Q: The target is a DUF86 domain-containing protein from Euryarchaeota, with this sequence: MDEKRIARYLDKFGHIEERVGDILNWIEEAKVDKKSRLAVYKAAQEAVEAACDLVAMFLRDSGVPPKDDYTNFQKWGEMVDKNISECLKVANGLRNRLVHRYNGLDDRIALNSIEEIIPCLQEFVKVMKSWLRKKM

The starting design is a 70-residue minibinder: RRSIGELFSLLMRQLEENGSVPEADFREFVEVARTSPSPLVNPLVGLKRAKLIETGQFEKAEVLLEVLNQ

Predicted starting complex, target first:
């Protein structure tokens, strides 16, 4: 794997970590402040999107053609970690609801779900960093 | 009153830093996992169980298996 590809992985890891940090810094304020809440929603969307991108990159680099995000998470789970993949599939469903907001999003439930996906994103980054180190 | 996600993160930090999970915090995690309607309970419990096995904490891992089977 060349240096440019490695740098793209590292950039995506850093993006997830930064957005998770933003969520952690703002999550309590987001419960009562709309501006902070919209920022937390955007941070969650970006973190999950970066995870989707990383899984697609992983599958391609592993010789598996990537497809839709749900299918990609399922395949990644079979190859790497089923528990993380089940959590990330739930996170992707949350991302879709945050993006559309047509279904009468309950802010209390959404913030709780965002709080619950943080450890999944953190474990995903740890596992992906470990995998990348072995490929170097 | 802590969420399943908050407790998961706490227990992971404790395991990474100290090699063990305090009994009181573990008990709270189990209680919240048994009563929470969150779809993330099962994957977080499963992930925590795998980590407990990796660190040789088999008794706690068996408790989490019981939670998954409820």
């Amino acid at each position: 794997m060349d240096e440019k590809r490695i740098a793209r992985y590292l950039d995506k890891f850093g993006h997830i970590e930064e957005r998770v940090g933003d969520i952690l810094n703002w999550i309590e304020e987001a419960k009562v402040d709309k501006k902070s809440r919209l920022a937390v929603y955007k941070a969650a969307q970006e973190a999950v999107e970066a995870a989707c991108d990383l899984v697609a990159m992983f599958l391609r680099d592993s010789g598996v053609p990537p497809k839709d995000d749900y299918t990609n998470f399922q395949k990644w789970g079979e190859m790497v970690d089923k528990n993380i993949s089940e959590c990330l599939k739930v996170a992707n469903g949350l991302r879709n609801r945050l993006v559309h907001r047509y279904n009468g999003l309950d802010d209390r439930i959404a913030l709780n779900s965002i709080e619950e996906i943080i450890p999944c994103l953190q474990e995903f980054v740890k596992v992906m960093k470990s995998w990348l180190r072995k490929k170097m | 009153r802590r969420s399943i996600g908050e407790l998961f993160s706490l227990l992971m930090r404790q395991l990474e830093e100290n090699g063990s999970v305090p009994e009181a915090d573990f008990r709270e995690f189990v209680e919240v996992a048994r009563t929470s309607p969150s779809p993330l309970v099962n994957p977080l419990v499963g992930l925590k169980r795998a980590k407990l096995i990796e660190t040789g904490q088999f008794e706690k891992a068996e408790v989490l298996l019981e939670v998954l089977n409820q």

Where on the target does it sit?

A: On a mostly helical site that mixes nonpolar residues, such as Ile84, Cys87, Val90 and Pro119, with charged ones, many of them glutamates. Every structure and outcome here is computed, and none is measured.

Q: Taking the start as the working design, is the L40R mutant a stronger binder, a weaker binder or unchanged?

A: Far weaker, by prediction. Binder Leu40, in helix 3, rests against target Cys87, Val90, Glu116 and Ile117. Arginine leaves no reliable bound model, probably because this largely nonpolar patch accommodates a charge poorly.

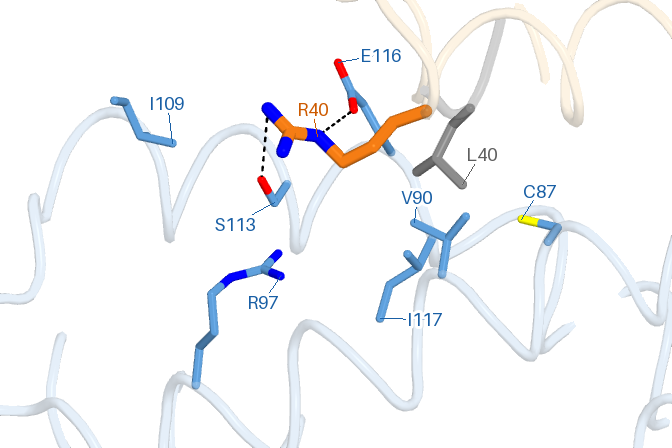
L40R near target Cys87, Val90, Glu116 and Ile117, with the old side chain gray, the new one orange and target residues blue. In every panel, a dashed line is a polar contact in that particular model; the description keeps to bonds found in a majority of the models.

Q: In which direction does S9E move binding?

A: Steeply downward, as modelled. Binder Ser9, in helix 1, only grazes target Pro119 and Gln122. The mutant cannot be placed with confidence; a longer, negative side chain may suit this acidic region badly.

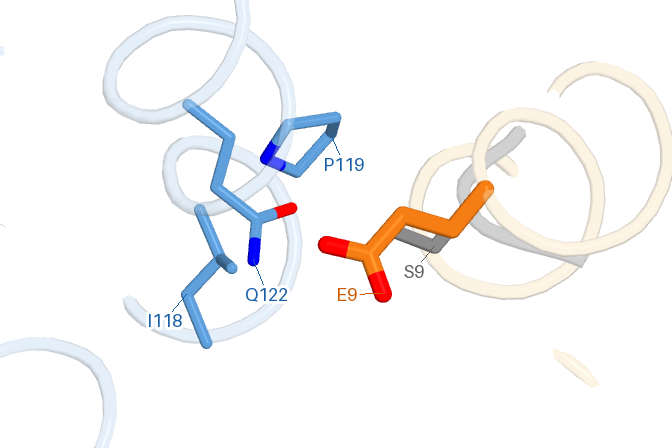
S9E with target Ile118, Pro119 and Gln122.

Q: How would binding shift with G5V?

A: It is expected to weaken greatly. Binder Gly5, in helix 1, lightly touches target Glu115, Glu116 and Pro119. Valine gives no dependable complex, which suggests the helices approach too closely for a branched side chain.

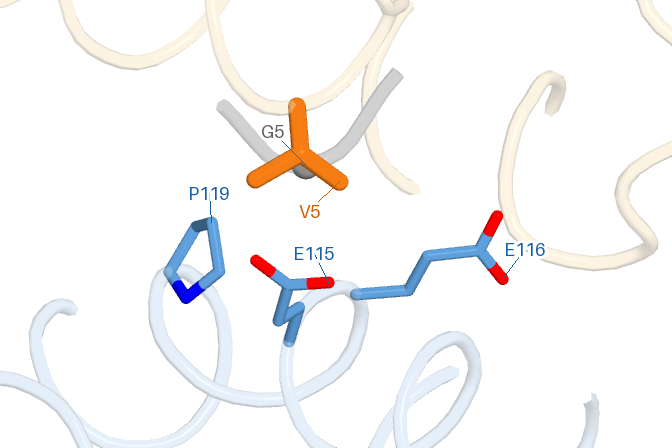
G5V with target Glu115, Glu116 and Pro119.

Q: How does L44N compare with the working design?

A: It is predicted to bind far worse. Binder Leu44, in helix 3, leans on target Pro119. The mutant's placement is uncertain, but polar asparagine is presumably a poor partner for the proline ring.

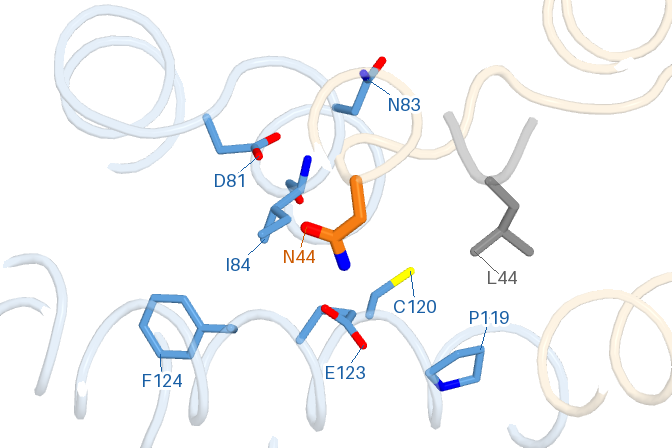
L44N laid onto the earlier design's pose, with target Ile84, Pro119, Cys120 and Glu123.

Q: What is the net effect of P39F?

A: A large predicted loss. Binder Pro39 meets target Val90 from a loop, and no convincing complex emerges with phenylalanine. The loop may need proline's rigidity, its compactness or both.

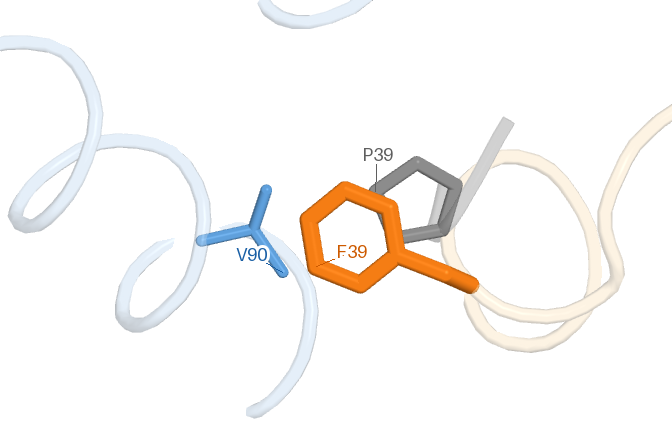
P39F laid onto the earlier design's pose, with target Val90.

Q: Where does G46A belong: stronger, weaker or unchanged?

A: About unchanged in the prediction. Binder Gly46, in helix 3, skims target Asn83. Alanine makes fuller contact there with no evident benefit, so the working design keeps glycine.

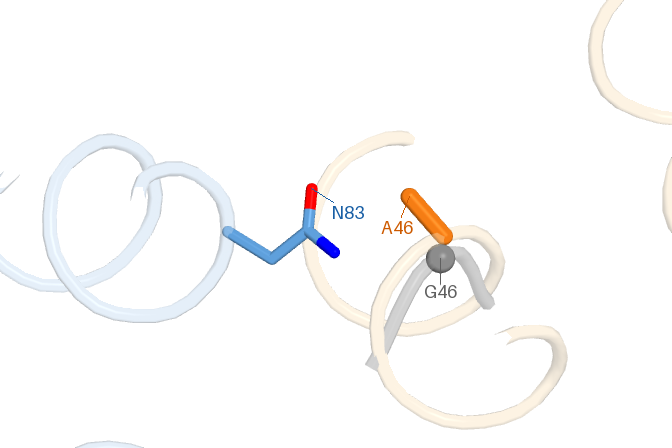
G46A with target Asn83.

Q: Which way does binding go with I4V?

A: Downward, as computed. Binder Ile4, in helix 1, lies against target Glu116. Valine, one carbon smaller, may reach it less well, though the mutant's position is too uncertain to show this.

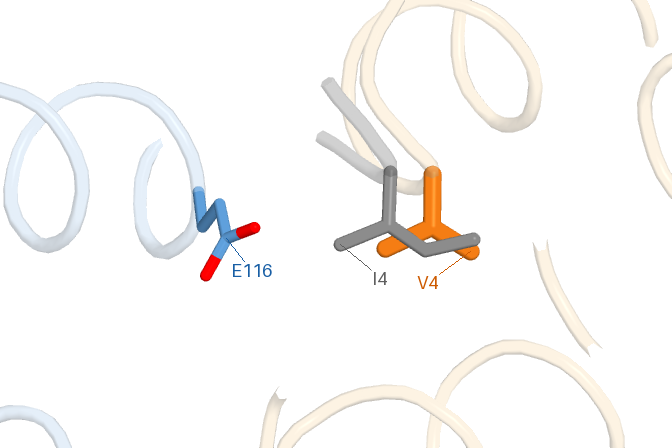
I4V with target Glu116.

Q: What would happen to binding if the binder took on P39I?

A: It is predicted to weaken. The loop's contact with target Val90 gives way to an unresolved arrangement. Isoleucine costs less than phenylalanine, but both losses suggest that nonpolar character alone cannot replace binder Pro39.

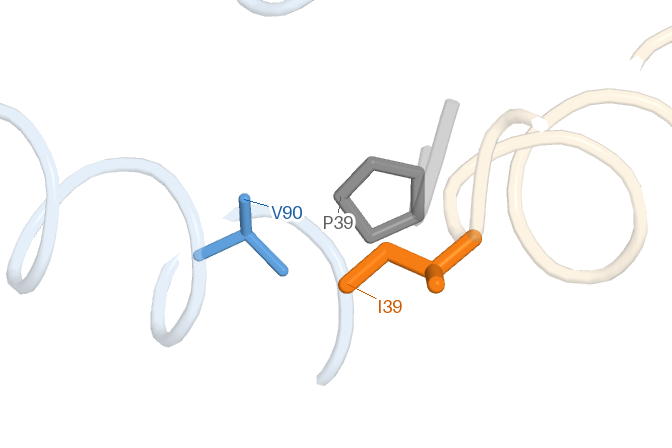
P39I with target Val90.

Q: Following S3K, how does the binder compare?

A: Its modelled binding is worse. Binder Ser3, in a loop, brushes target Asn112 and Glu116. Lysine might seem suited to a nearby glutamate, yet it yields no trustworthy placement, and the contacts do not explain why.

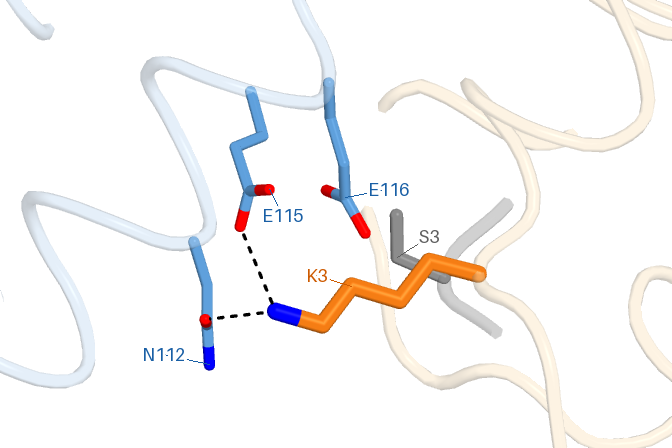
S3K with target Asn112, Glu115 and Glu116.

Q: What does E6R do on balance?

A: It brings a predicted gain. Binder Glu6, in helix 1, sits near target Glu28 and Glu115, which share its negative charge. Arginine forms salt bridges with both, apparently turning repulsion into attraction. E6R joins the working design.

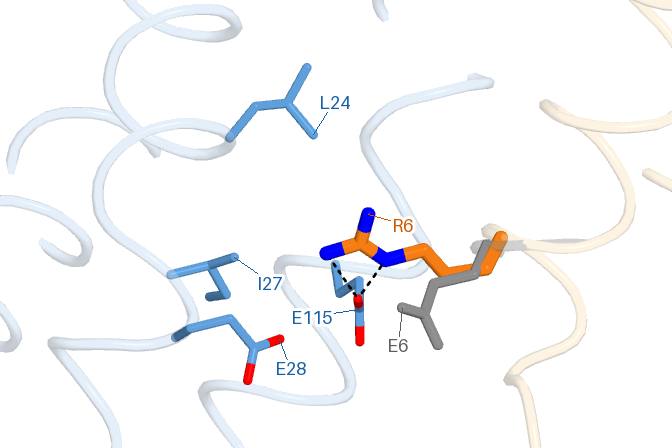
E6R with target Glu28 and Glu115.

Q: On that background, is G5R stronger, weaker or the same?

A: Far weaker, by prediction. Binder Gly5 just reaches target Glu116 and Pro119, and arginine leaves no credible complex. As with valine, crowding seems likely, however favorable the charge.

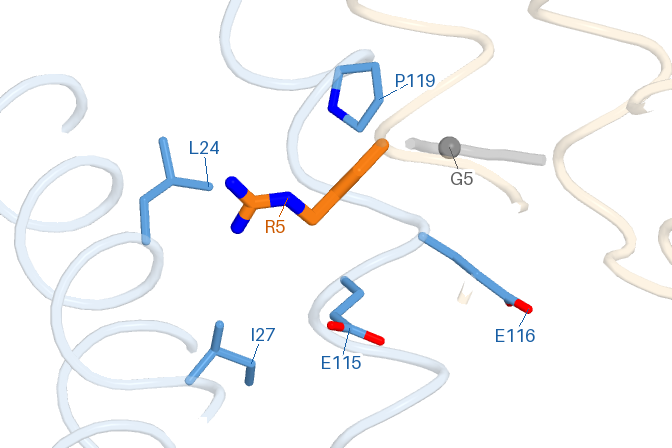
G5R with target Glu115, Glu116 and Pro119.

Q: In which direction does L44Y take binding?

A: Sharply upward, as modelled. Binder Tyr44 keeps leucine's contact with target Pro119, adds packing against Cys120, and hydrogen-bonds to the backbone of Glu116 and Cys120. Its ring probably fills the space better while its hydroxyl reaches polar partners.

Elsewhere, binder Ser3 and the backbone of binder Gly5 gain hydrogen bonds to target Glu116, while binder Ser38 loses its bond to that residue. L44Y is carried forward.

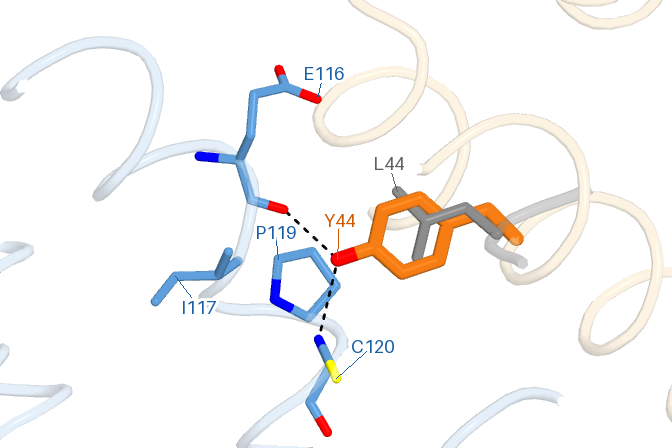
L44Y with target Glu116, Ile117, Pro119 and Cys120.

Q: How would L52F shift binding?

A: It is expected to strengthen. Neither leucine nor phenylalanine at binder position 52, in helix 3, touches the target consistently, so the contacts do not account for the gain. The substitution is kept.

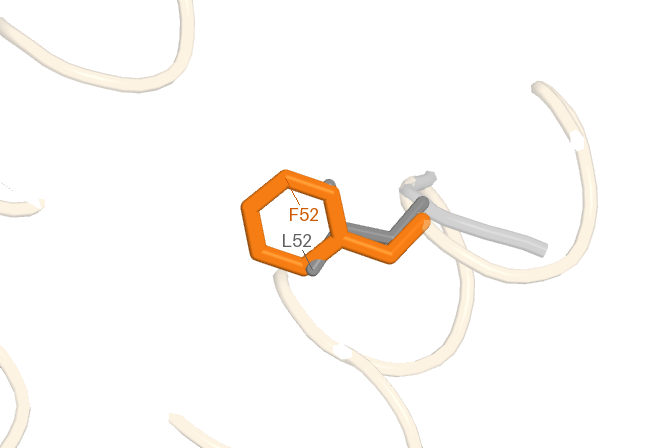
L52F, with no target residue close enough to be drawn.

Q: How does A50Q fare against the working design, now E6R+L44Y+L52F?

A: Its predicted binding is far worse. Binder Ala50, also in helix 3, has no lasting contact with the target, yet the mutant cannot be positioned reliably. Glutamine might disturb the binder's own packing, but that is conjecture.

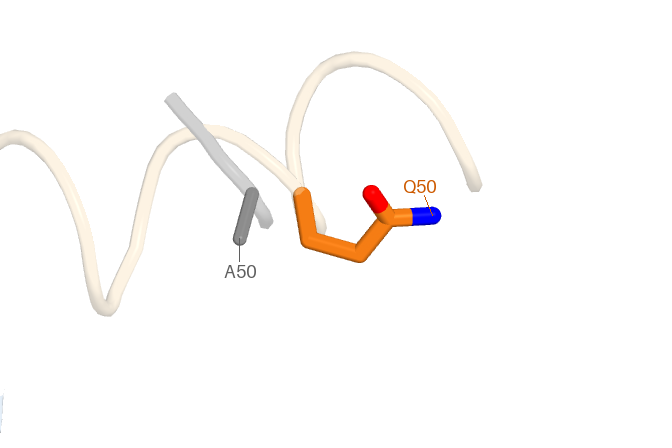
A50Q laid onto the earlier design's pose, with no target residue near enough to be drawn.

Q: What is the net effect of G5R on this working design?

A: A large computed loss. Binder Gly5 now hydrogen-bonds to target Glu116 through its backbone. Arginine again gives no dependable complex, consistent with a side chain obstructing that close approach.

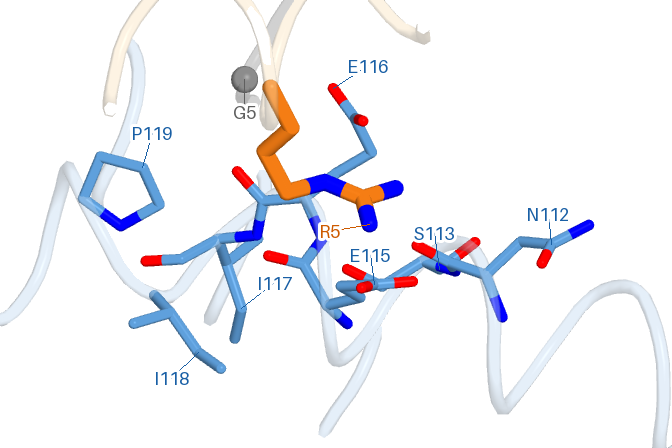
G5R laid onto the earlier design's pose, with target Glu115, Glu116 and Pro119.

Q: Does M12T count as stronger, weaker or unchanged?

A: Stronger, in the prediction. Binder Met12, in helix 1, grazes target Glu123, while threonine lightly touches both Glu123 and Lys126. Binder Tyr44 also gains contact with target Cys87. A shorter, more polar residue may let the surfaces settle together, though such light contacts are thin evidence. M12T is kept.

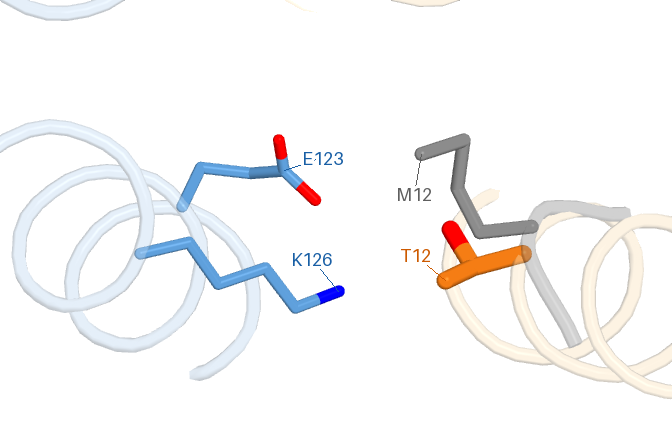
M12T with target Glu123 and Lys126.

Q: Which way does V67I move binding?

A: Neither way appreciably, as computed. Binder position 67, in helix 4, makes no persistent target contact with either of these similar residues. Valine stays.

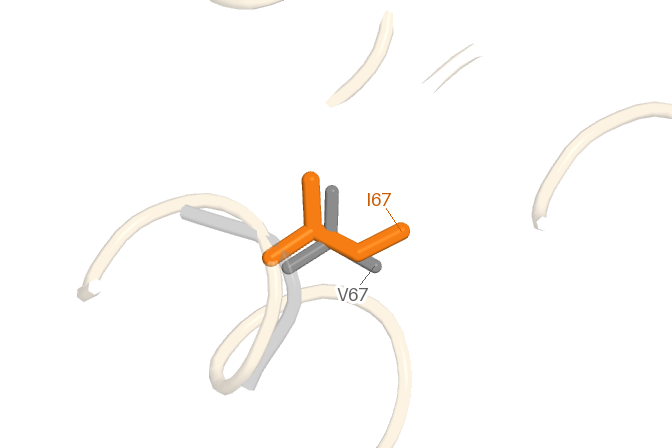
V67I, with no target residue close enough to be drawn.

Q: Which design ranks best overall?

A: E6R+M12T+L44Y+L52F, which has a confidently modelled interface and is predicted to bind far better than the start. Its sequence is: RRSIGRLFSLLTRQLEENGSVPEADFREFVEVARTSPSPLVNPYVGLKRAKFIETGQFEKAEVLLEVLNQ

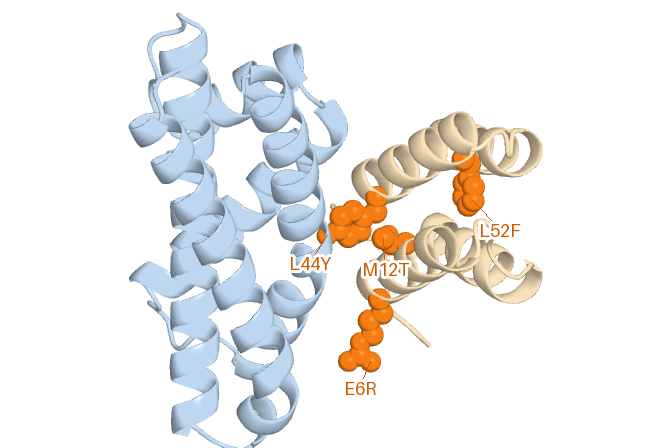
The whole final complex, with the target pale blue, the binder pale orange and the side chains that differ from the start as orange spheres.

Q: What does this target want from a binder?

A: The predictions favor a largely nonpolar center. Binder Pro39, Leu40, Pro43 and Leu47 cover the target surface around Ile84, Cys87 and Val90, while binder Phe8 lies on target Pro119 and Glu123. At binder position 44, tyrosine gives the largest predicted gain, combining packing with hydrogen bonds to the target backbone.

Around that center, they favor complementary charges: binder Arg6 facing target Glu28 and Glu115, and binder Glu16 facing target Lys126. Near target Glu116, they prefer the binder's small Ser3 and Gly5, both hydrogen-bonded to it. Binder Thr12 and Phe52 also help, for less clear reasons.

In the binder, they disfavor added bulk at positions 3, 5 and 50, arginine at 40, glutamate at 9 and asparagine at 44, along with trimming Ile4 to valine or trading Pro39 for a larger nonpolar residue.